# A nanobody against the helical face of an anti-sigma factor antagonist

The surface covered by this nanobody is a largely helical face of the anti-sigma factor antagonist from a Lentisphaerota bacterium. It combines a hydrophobic patch, where glycine lies among valine, leucine and phenylalanine side chains, with a border of polar and charged residues. All structures and binding effects described here come from computation, not experiment.

Target sequence: MEIITEKVGTVLKMSIKGRLVVSTTEEFKNALADAVVENQQIVLDLTEMSYIDSSGLGAMVFAQQKLSEKGGELRLAGLQPKPRIVFDITKVYRIFEIFDSVDMAIESFNSNA

Starting nanobody: QVQLVESGGGLVQPGGSLRLSCAASGSLSRFFIVGWYRQAPGEQRESVASMVLGDTTIYADSVKGRFTISRDNAKNTVALQMNSLKPEDTAVYYCHATDYERRRFVKYWGQGTQVTVSS

Predicted structure:
């Protein structure tokens, strides 16, 4: 599993490549925790994420709550069909805005026009 | 409306253990996040331990390895086992539950229970 971060204006893009499994979920939790401290606008690029477990989802929910407390938001992009099933079963789609592409998610923070 | 009631606080010596319990008037399973916050005098309330989506645990760095959050669905309670207690753990401990309704997080709090760690 690989995590890549890139600032795009005021937005932190965090890209997840591969599988979020038990052995890598702690790394993901720590990366999200650090990102929430430094940023208010975060896009998770899930385009190349093929699998996520419940602890990865829990980390996302916790991060969204923390961002909400400081007026920020975590937005998701490129959620693939297989991982989407887990989002549907757990109903966490209620908590997140999910975009088809990273560009749309990033633009959603900057678009008042 | 949900009511949360904490119990199990008290005075304990450094190195000792306490178990806090939180009983809820409604089902805890409806909440995205349940857990424990604490507040020392003159400080902000801080997260201690959380159970997210019913099974994912998240701990503050200062309590990892010493505190364990658990849940008893039959009793509709959430508990915090606190081992190897230190004077800096002295605080009022609050049970909390968090849901997401109408595009916002909604938090529910107990009244708190005092934990004092001193010689």
């Amino acid at each position: 599993m690989e995590i890549i971060t890139e600032k795009v204006g005021t937005v932190l893009k965090m890209s997840i490549k591969g599988r979020l499994v038990v052995s890598t979920t702690e790394e993901f939790k720590n990366a999200l925790a650090d990102a929430v401290v430094e940023n208010q606008q975060i896009v998770l690029d899930l385009t190349e994420m093929s699998y996520i477990d419940s602890s990865g989802l829990g980390a996302m929910v916790f991060a969204q709550q923390k961002l909400s407390e400081k007026g920020g938001e975590l937005r998701l992009a490129g959620l693939q069909p297989k991982p989407r099933i887990v989002f549907d079963i757990t109903k966490v789609y209620r908590i997140f805005e999910i975009f088809d592409s990273v560009d749309m998610a990033i633009e959603s923070f900057n678009s008042n026009a | 409306q949900v009511q949360l009631v904490e119990s199990g606080g008290g005075l304990v010596q450094p190195g000792g253990s306490l178990r806090l319990s939180c009983a809820a008037s409604g089902s805890l399973s409806r909440f995205f996040i349940v857990g424990w916050y604490r507040q020392a005098p003159g400080e902000q309330r801080e997260s201690v331990a959380s159970m997210v989506l019913g099974d994912t645990t998240i701990y503050a760095d200062s309590v990892k390895g010493r505190f364990t959050i658990s849940r008893d669905n039959a009793k509709n309670t959430v508990a915090l086992q606190m081992n190897s207690l230190k004077p800096e753990d002295t605080a009022v401990y609050y049970c909390h539950a968090t849901d997401y309704e109408r595009r916002r997080f909604v938090k529910y709090w107990g009244q708190g229970t005092q934990v004092t760690v001193s010689s």

Residues are numbered sequentially along each chain, without an antibody numbering scheme. Initially, CDR2 covers target G58, V61 and F62, CDR1 and CDR3 meet at target R94 and I95, and CDR3 forms salt bridges with target E69 and E97. Each trial edits the incumbent, the best nanobody so far, and is compared with it.

## CDR2 and the helix bearing target F62

In the first trial, S50Y+R103H weakens predicted binding. Tyrosine still rests against target F62, but histidine, shorter than arginine and mostly uncharged, loses the salt bridge to target E97. The backbone hydrogen bond from binder T57 to target K29 also disappears, so the cost may arise in either loop.

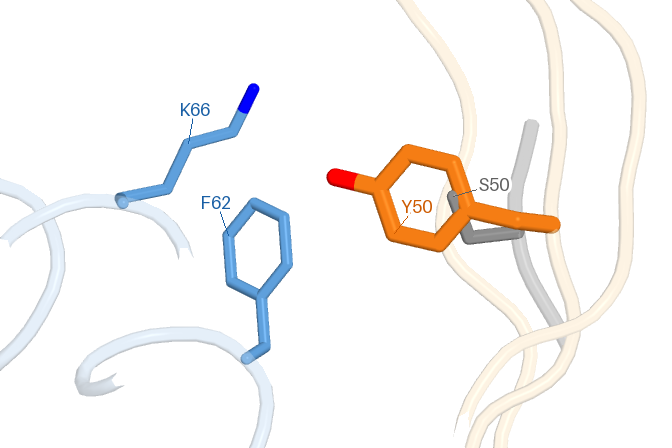
S50Y beside target F62 and K66, with the old side chain in gray, the new one in orange and target residues in blue. In every panel, a dashed line is a polar contact in that particular model; the description keeps to bonds found in a majority of the models.

With L53E+T56S, the modelled interaction gets much weaker. In the incumbent, L53 lies among target L57, G58, V61 and V92, while T56 hydrogen-bonds to the backbone of target S54. The variant cannot be placed reliably, so its contacts are unknown, but burying a carboxylate in that nonpolar patch is probably costly.

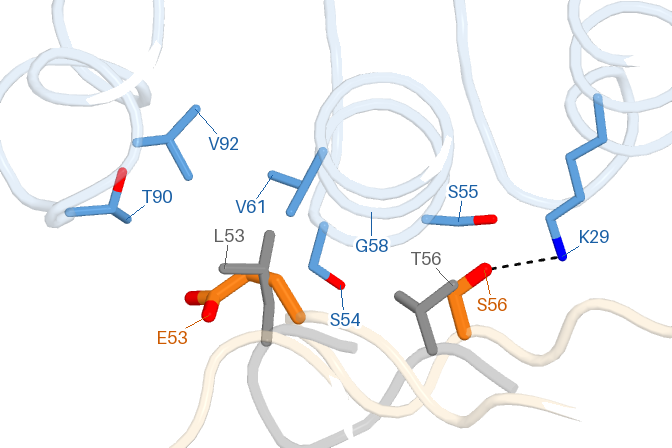
L53E+T56S, shown with target residues including S54, G58, V61 and V92.

V52I+T56R gives weaker predicted binding. Isoleucine keeps target V61 and F62 but loses target G58. Arginine gives up threonine's hydrogen bond and brings its positive charge close to target K29, a likely source of repulsion. A new salt bridge between binder D99 and target R94 does not compensate.

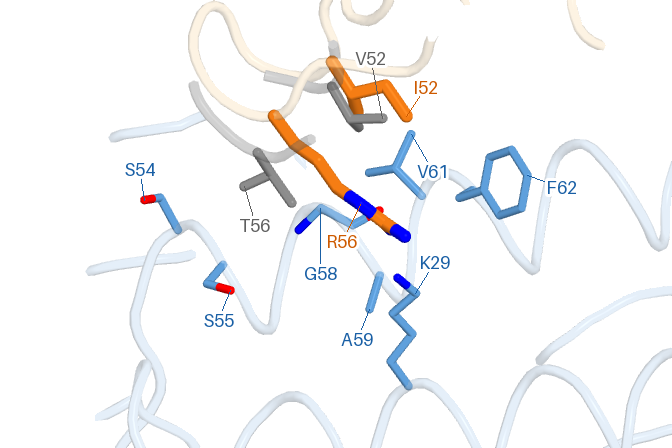
V52I+T56R near target K29, G58, V61 and F62.

Predicted binding is also weaker for S50A+T56S. Alanine still meets target F62, whereas the new serine only grazes target S54, S55 and G58, and binder V52 and L53 lose some packing. Threonine's methyl group may help seat the loop, although the accompanying edit prevents a firm assignment.

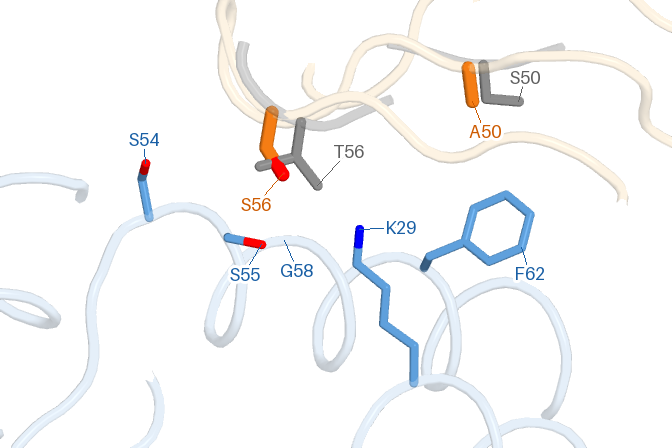
S50A+T56S with target S54, S55, G58 and F62.

S50G, tried alone, weakens the modelled interaction. Without a side chain, this position no longer maintains contact with target F62. Even serine's small side chain therefore appears useful, and glycine may additionally make the backbone too flexible.

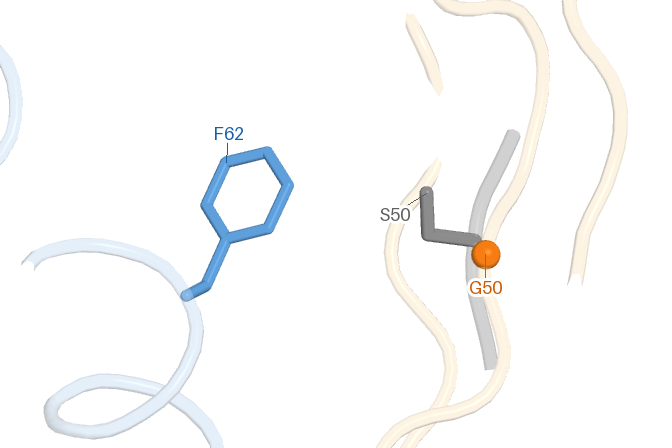
S50G opposite target F62.

## The hydrophobic patch and the CDR3 border

L53K+Y100H makes predicted binding much weaker. The edits replace the leucine in the hydrophobic patch and the tyrosine lying against target R94 and I95, and no dependable bound arrangement emerges. Together with the glutamate variant, this suggests that binder position 53 accepts neither charge, though neither was tested alone.

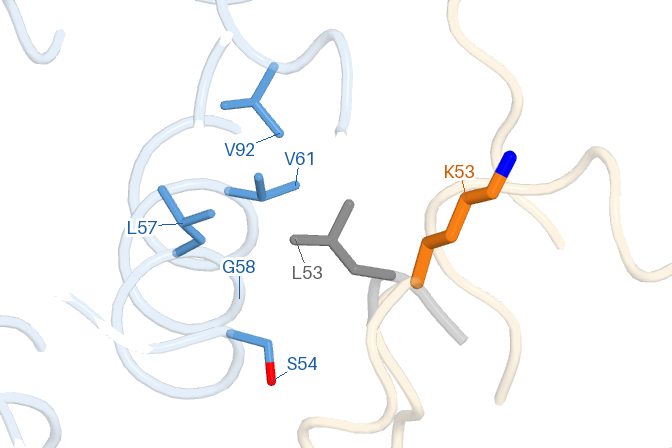
L53K, with the variant overlaid on the incumbent's pose, among target L57, G58, V61 and V92.

The modelled interaction gets weaker with D55Y+F105T. Tyrosine makes fuller contact with target S54 than aspartate does, but threonine loses the phenylalanine's hold on target Q64, Q65 and S68. A broad ring can cover the aliphatic parts of these polar side chains, and its removal plausibly outweighs the gain.

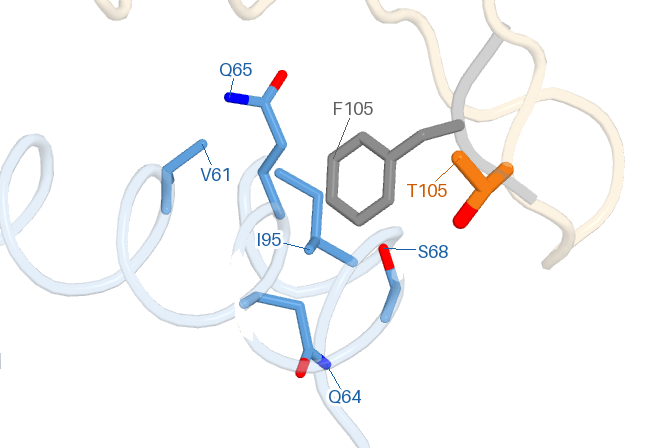
F105T beside target Q64, Q65, S68 and I95.

For S50L+K107N, predicted binding is much weaker. The incumbent's K107 runs along target Q65 and pairs with target E69, a salt bridge that neutral asparagine cannot form. Leucine may also crowd target F62. Both explanations are tentative because the variant's position on the target is uncertain.

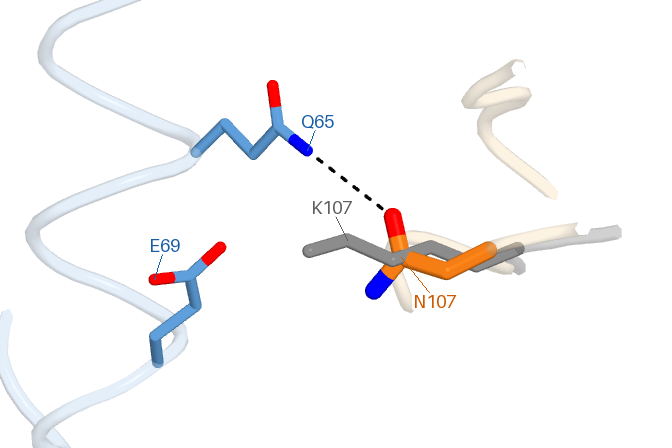
K107N with target Q65 and E69.

## Packing around target I95 and F62

F32P+Y100F strengthens the modelled interaction and replaces the starting design as the incumbent. Proline gives up the contacts with target R94 and I95, while the new phenylalanine stays against both, and binder K107 gains a hydrogen bond to target Q65. A ring without a hydroxyl may suit this site better, but the contacts neither fully explain the gain nor separate the edits.

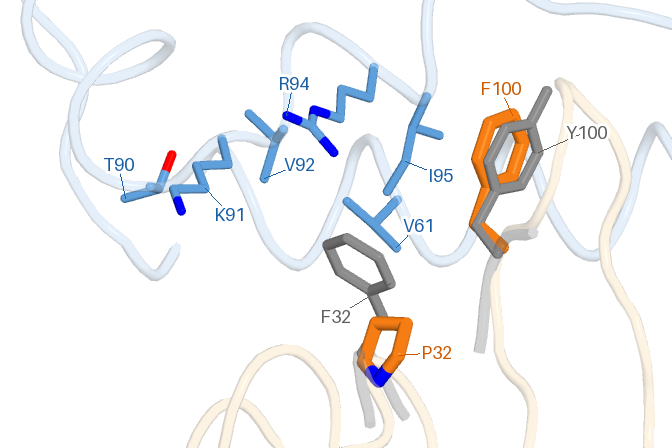
F32P+Y100F near target K91, V92, R94 and I95.

On this new background, S50V makes predicted binding much weaker. Valine touches target F62 as serine does, but binder V52 loses that ring, and the hydrogen bonds from binder Y37 to target E69 and from binder K107 to target Q65 disappear. A branched, nonpolar side chain here may shift how the whole nanobody sits.

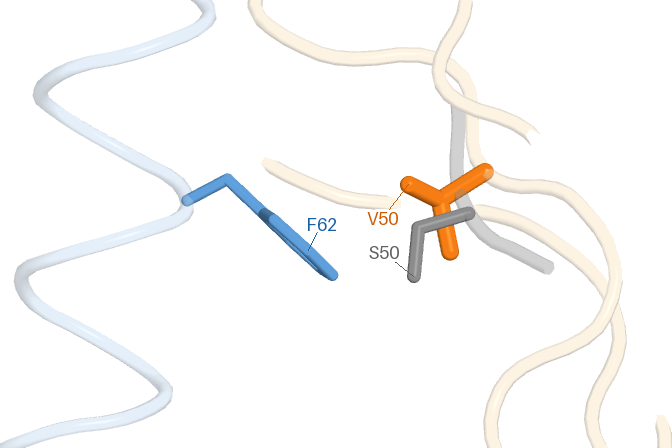
S50V next to target F62.

Predicted binding is stronger with I58F, which is carried forward. Isoleucine reaches only target F62, whereas phenylalanine also covers target K29, G58 and A59. The small glycine and alanine probably leave room for a flat ring against the helix. Elsewhere, binder F100 gains target V61 and V92, while some contacts, including a salt bridge from binder K64 to target E26, are lost.

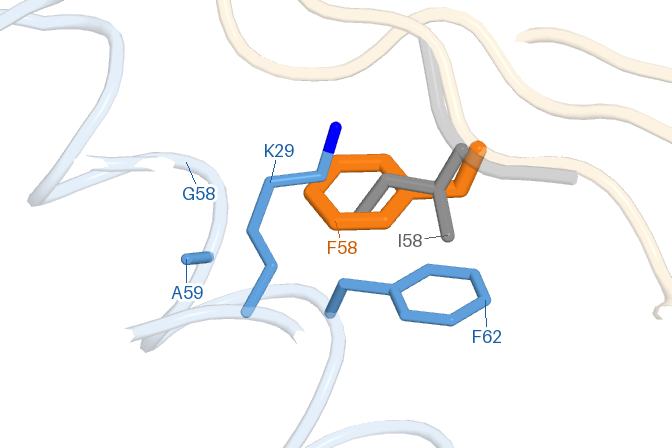
I58F with target K29, G58, A59 and F62.

With F31Y+P32F, the modelled interaction gets stronger, and both edits enter the incumbent. Neither residue at binder position 31 engages the target persistently, but the restored F32 lies against target K91, V92, R94 and I95. Binder D55 also gains a hydrogen bond to target S54. The returning ring is the likelier cause, which suggests, without proving it, that proline was merely tolerated in the earlier pair.

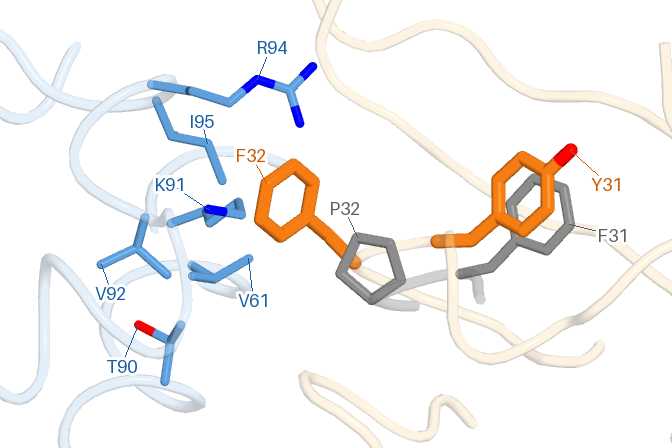
F31Y+P32F, shown with target K91, V92, R94 and I95.

## Side-chain shape along CDR2 and CDR3

L53V+F105L leaves predicted binding much weaker. Valine only skims the patch where leucine meets target L57, G58 and V92. At binder position 105, leucine keeps target Q65 and S68 but loses target Q64 and I95. Both replacements are hydrophobic, so reach and shape seem to matter beyond nonpolar character alone.

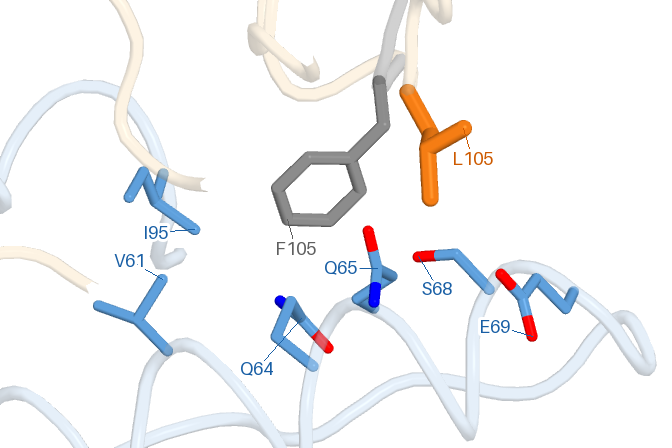
F105L near target Q64, Q65, S68 and I95.

D55N+F58T weakens the modelled interaction. Asparagine preserves the hydrogen bond to target S54, but threonine retains only target F62 from the ring's wider footprint. This roughly reverses the packing gained through I58F, making the lost ring the more probable cause.

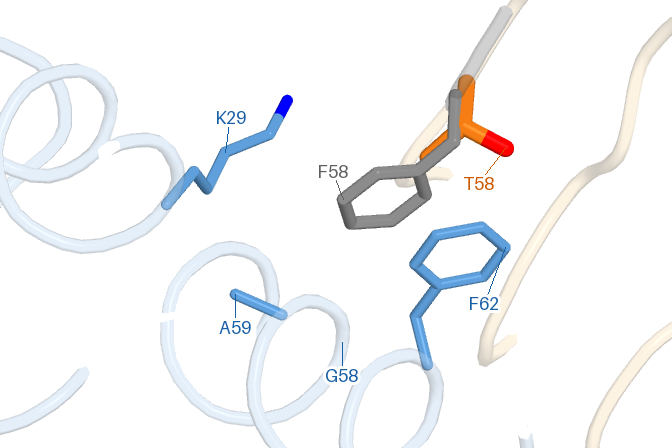
F58T beside target K29, G58, A59 and F62.

Predicted binding is much weaker after L53I+F58G. Isoleucine keeps target V92 but loses target L57 and G58, and the new glycine scarcely reaches target F62. Hydrogen bonds to target S54 and E69 also go. Branching close to the backbone may fit binder position 53 poorly, as with valine, although removing the ring could account for much of the effect.

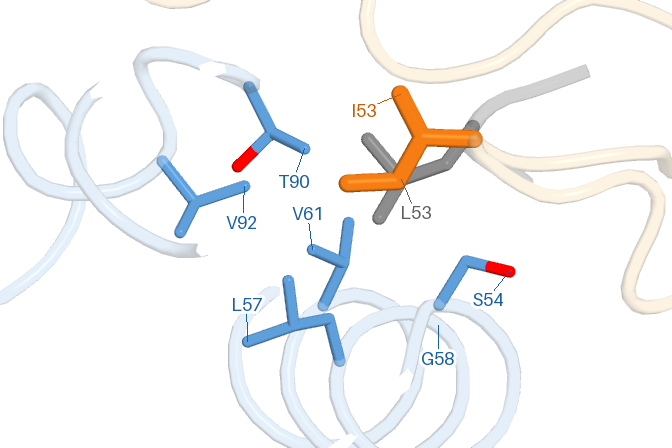
L53I among target L57, G58, V61 and V92.

With D55Q+F100I, the modelled interaction gets weaker. Glutamine still hydrogen-bonds to target S54, and isoleucine keeps the contacts with target R94 and I95, so the edited positions offer no direct explanation. Binder F32, however, loses those same two residues, suggesting that the F100 ring may help position it.

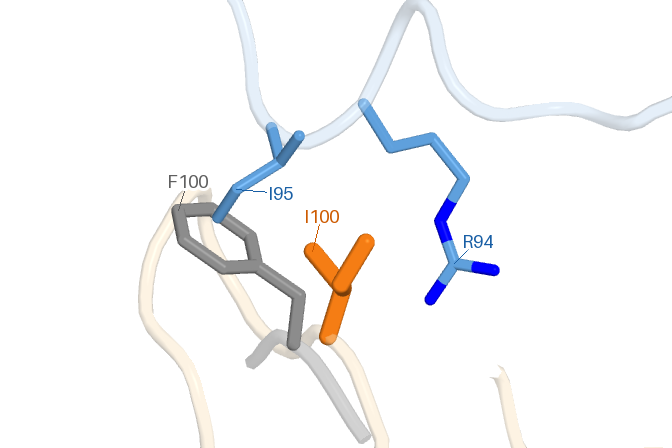
F100I with target R94 and I95.

## The interface as a whole

The best design carries F31Y+I58F+Y100F, with position 32 returned to its original phenylalanine. Its predicted binding is much stronger than that of the starting nanobody, and its interface is modelled with confidence.

Final nanobody: QVQLVESGGGLVQPGGSLRLSCAASGSLSRYFIVGWYRQAPGEQRESVASMVLGDTTFYADSVKGRFTISRDNAKNTVALQMNSLKPEDTAVYYCHATDFERRRFVKYWGQGTQVTVSS

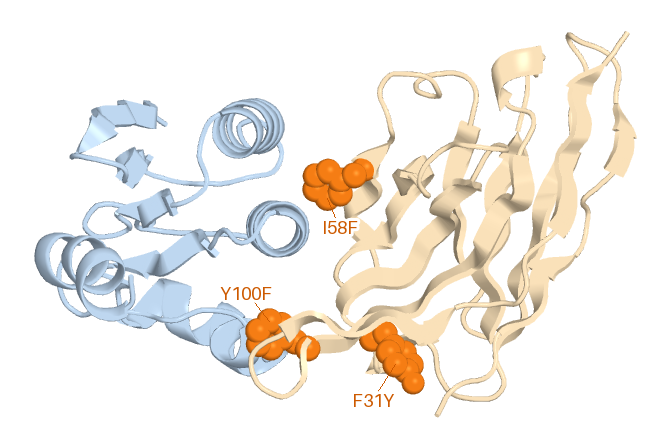
The final complex, with the target in pale blue, the nanobody in pale orange and the side chains of F31Y+I58F+Y100F as orange spheres.

The predictions favor a binder that covers this face with aromatic rings: F58 over target G58, A59 and F62, F32 and F100 around target R94 and I95, and F105 along target Q64, Q65 and S68. Of these, only F58 is supported by an isolated edit. Within CDR2, they favor a small polar serine at position 50, beside target F62, and leucine at position 53, against target L57 and V92. Every replacement at either position accompanies weaker predicted binding, although those at 53 always come paired with another edit.

Around this core, the favored design keeps V52 and T56 against the helix, a hydrogen-bonding side chain at position 55 for target S54, R103 for target E97 and K107 for target Q65. Binder Y37 and D99 add polar links to target E69 and R94, respectively. The predictions argue against charge in the hydrophobic patch, a positive side chain beside target K29, glycine or added bulk at binder position 50, and smaller substitutes for the rings at binder positions 58, 100 and 105.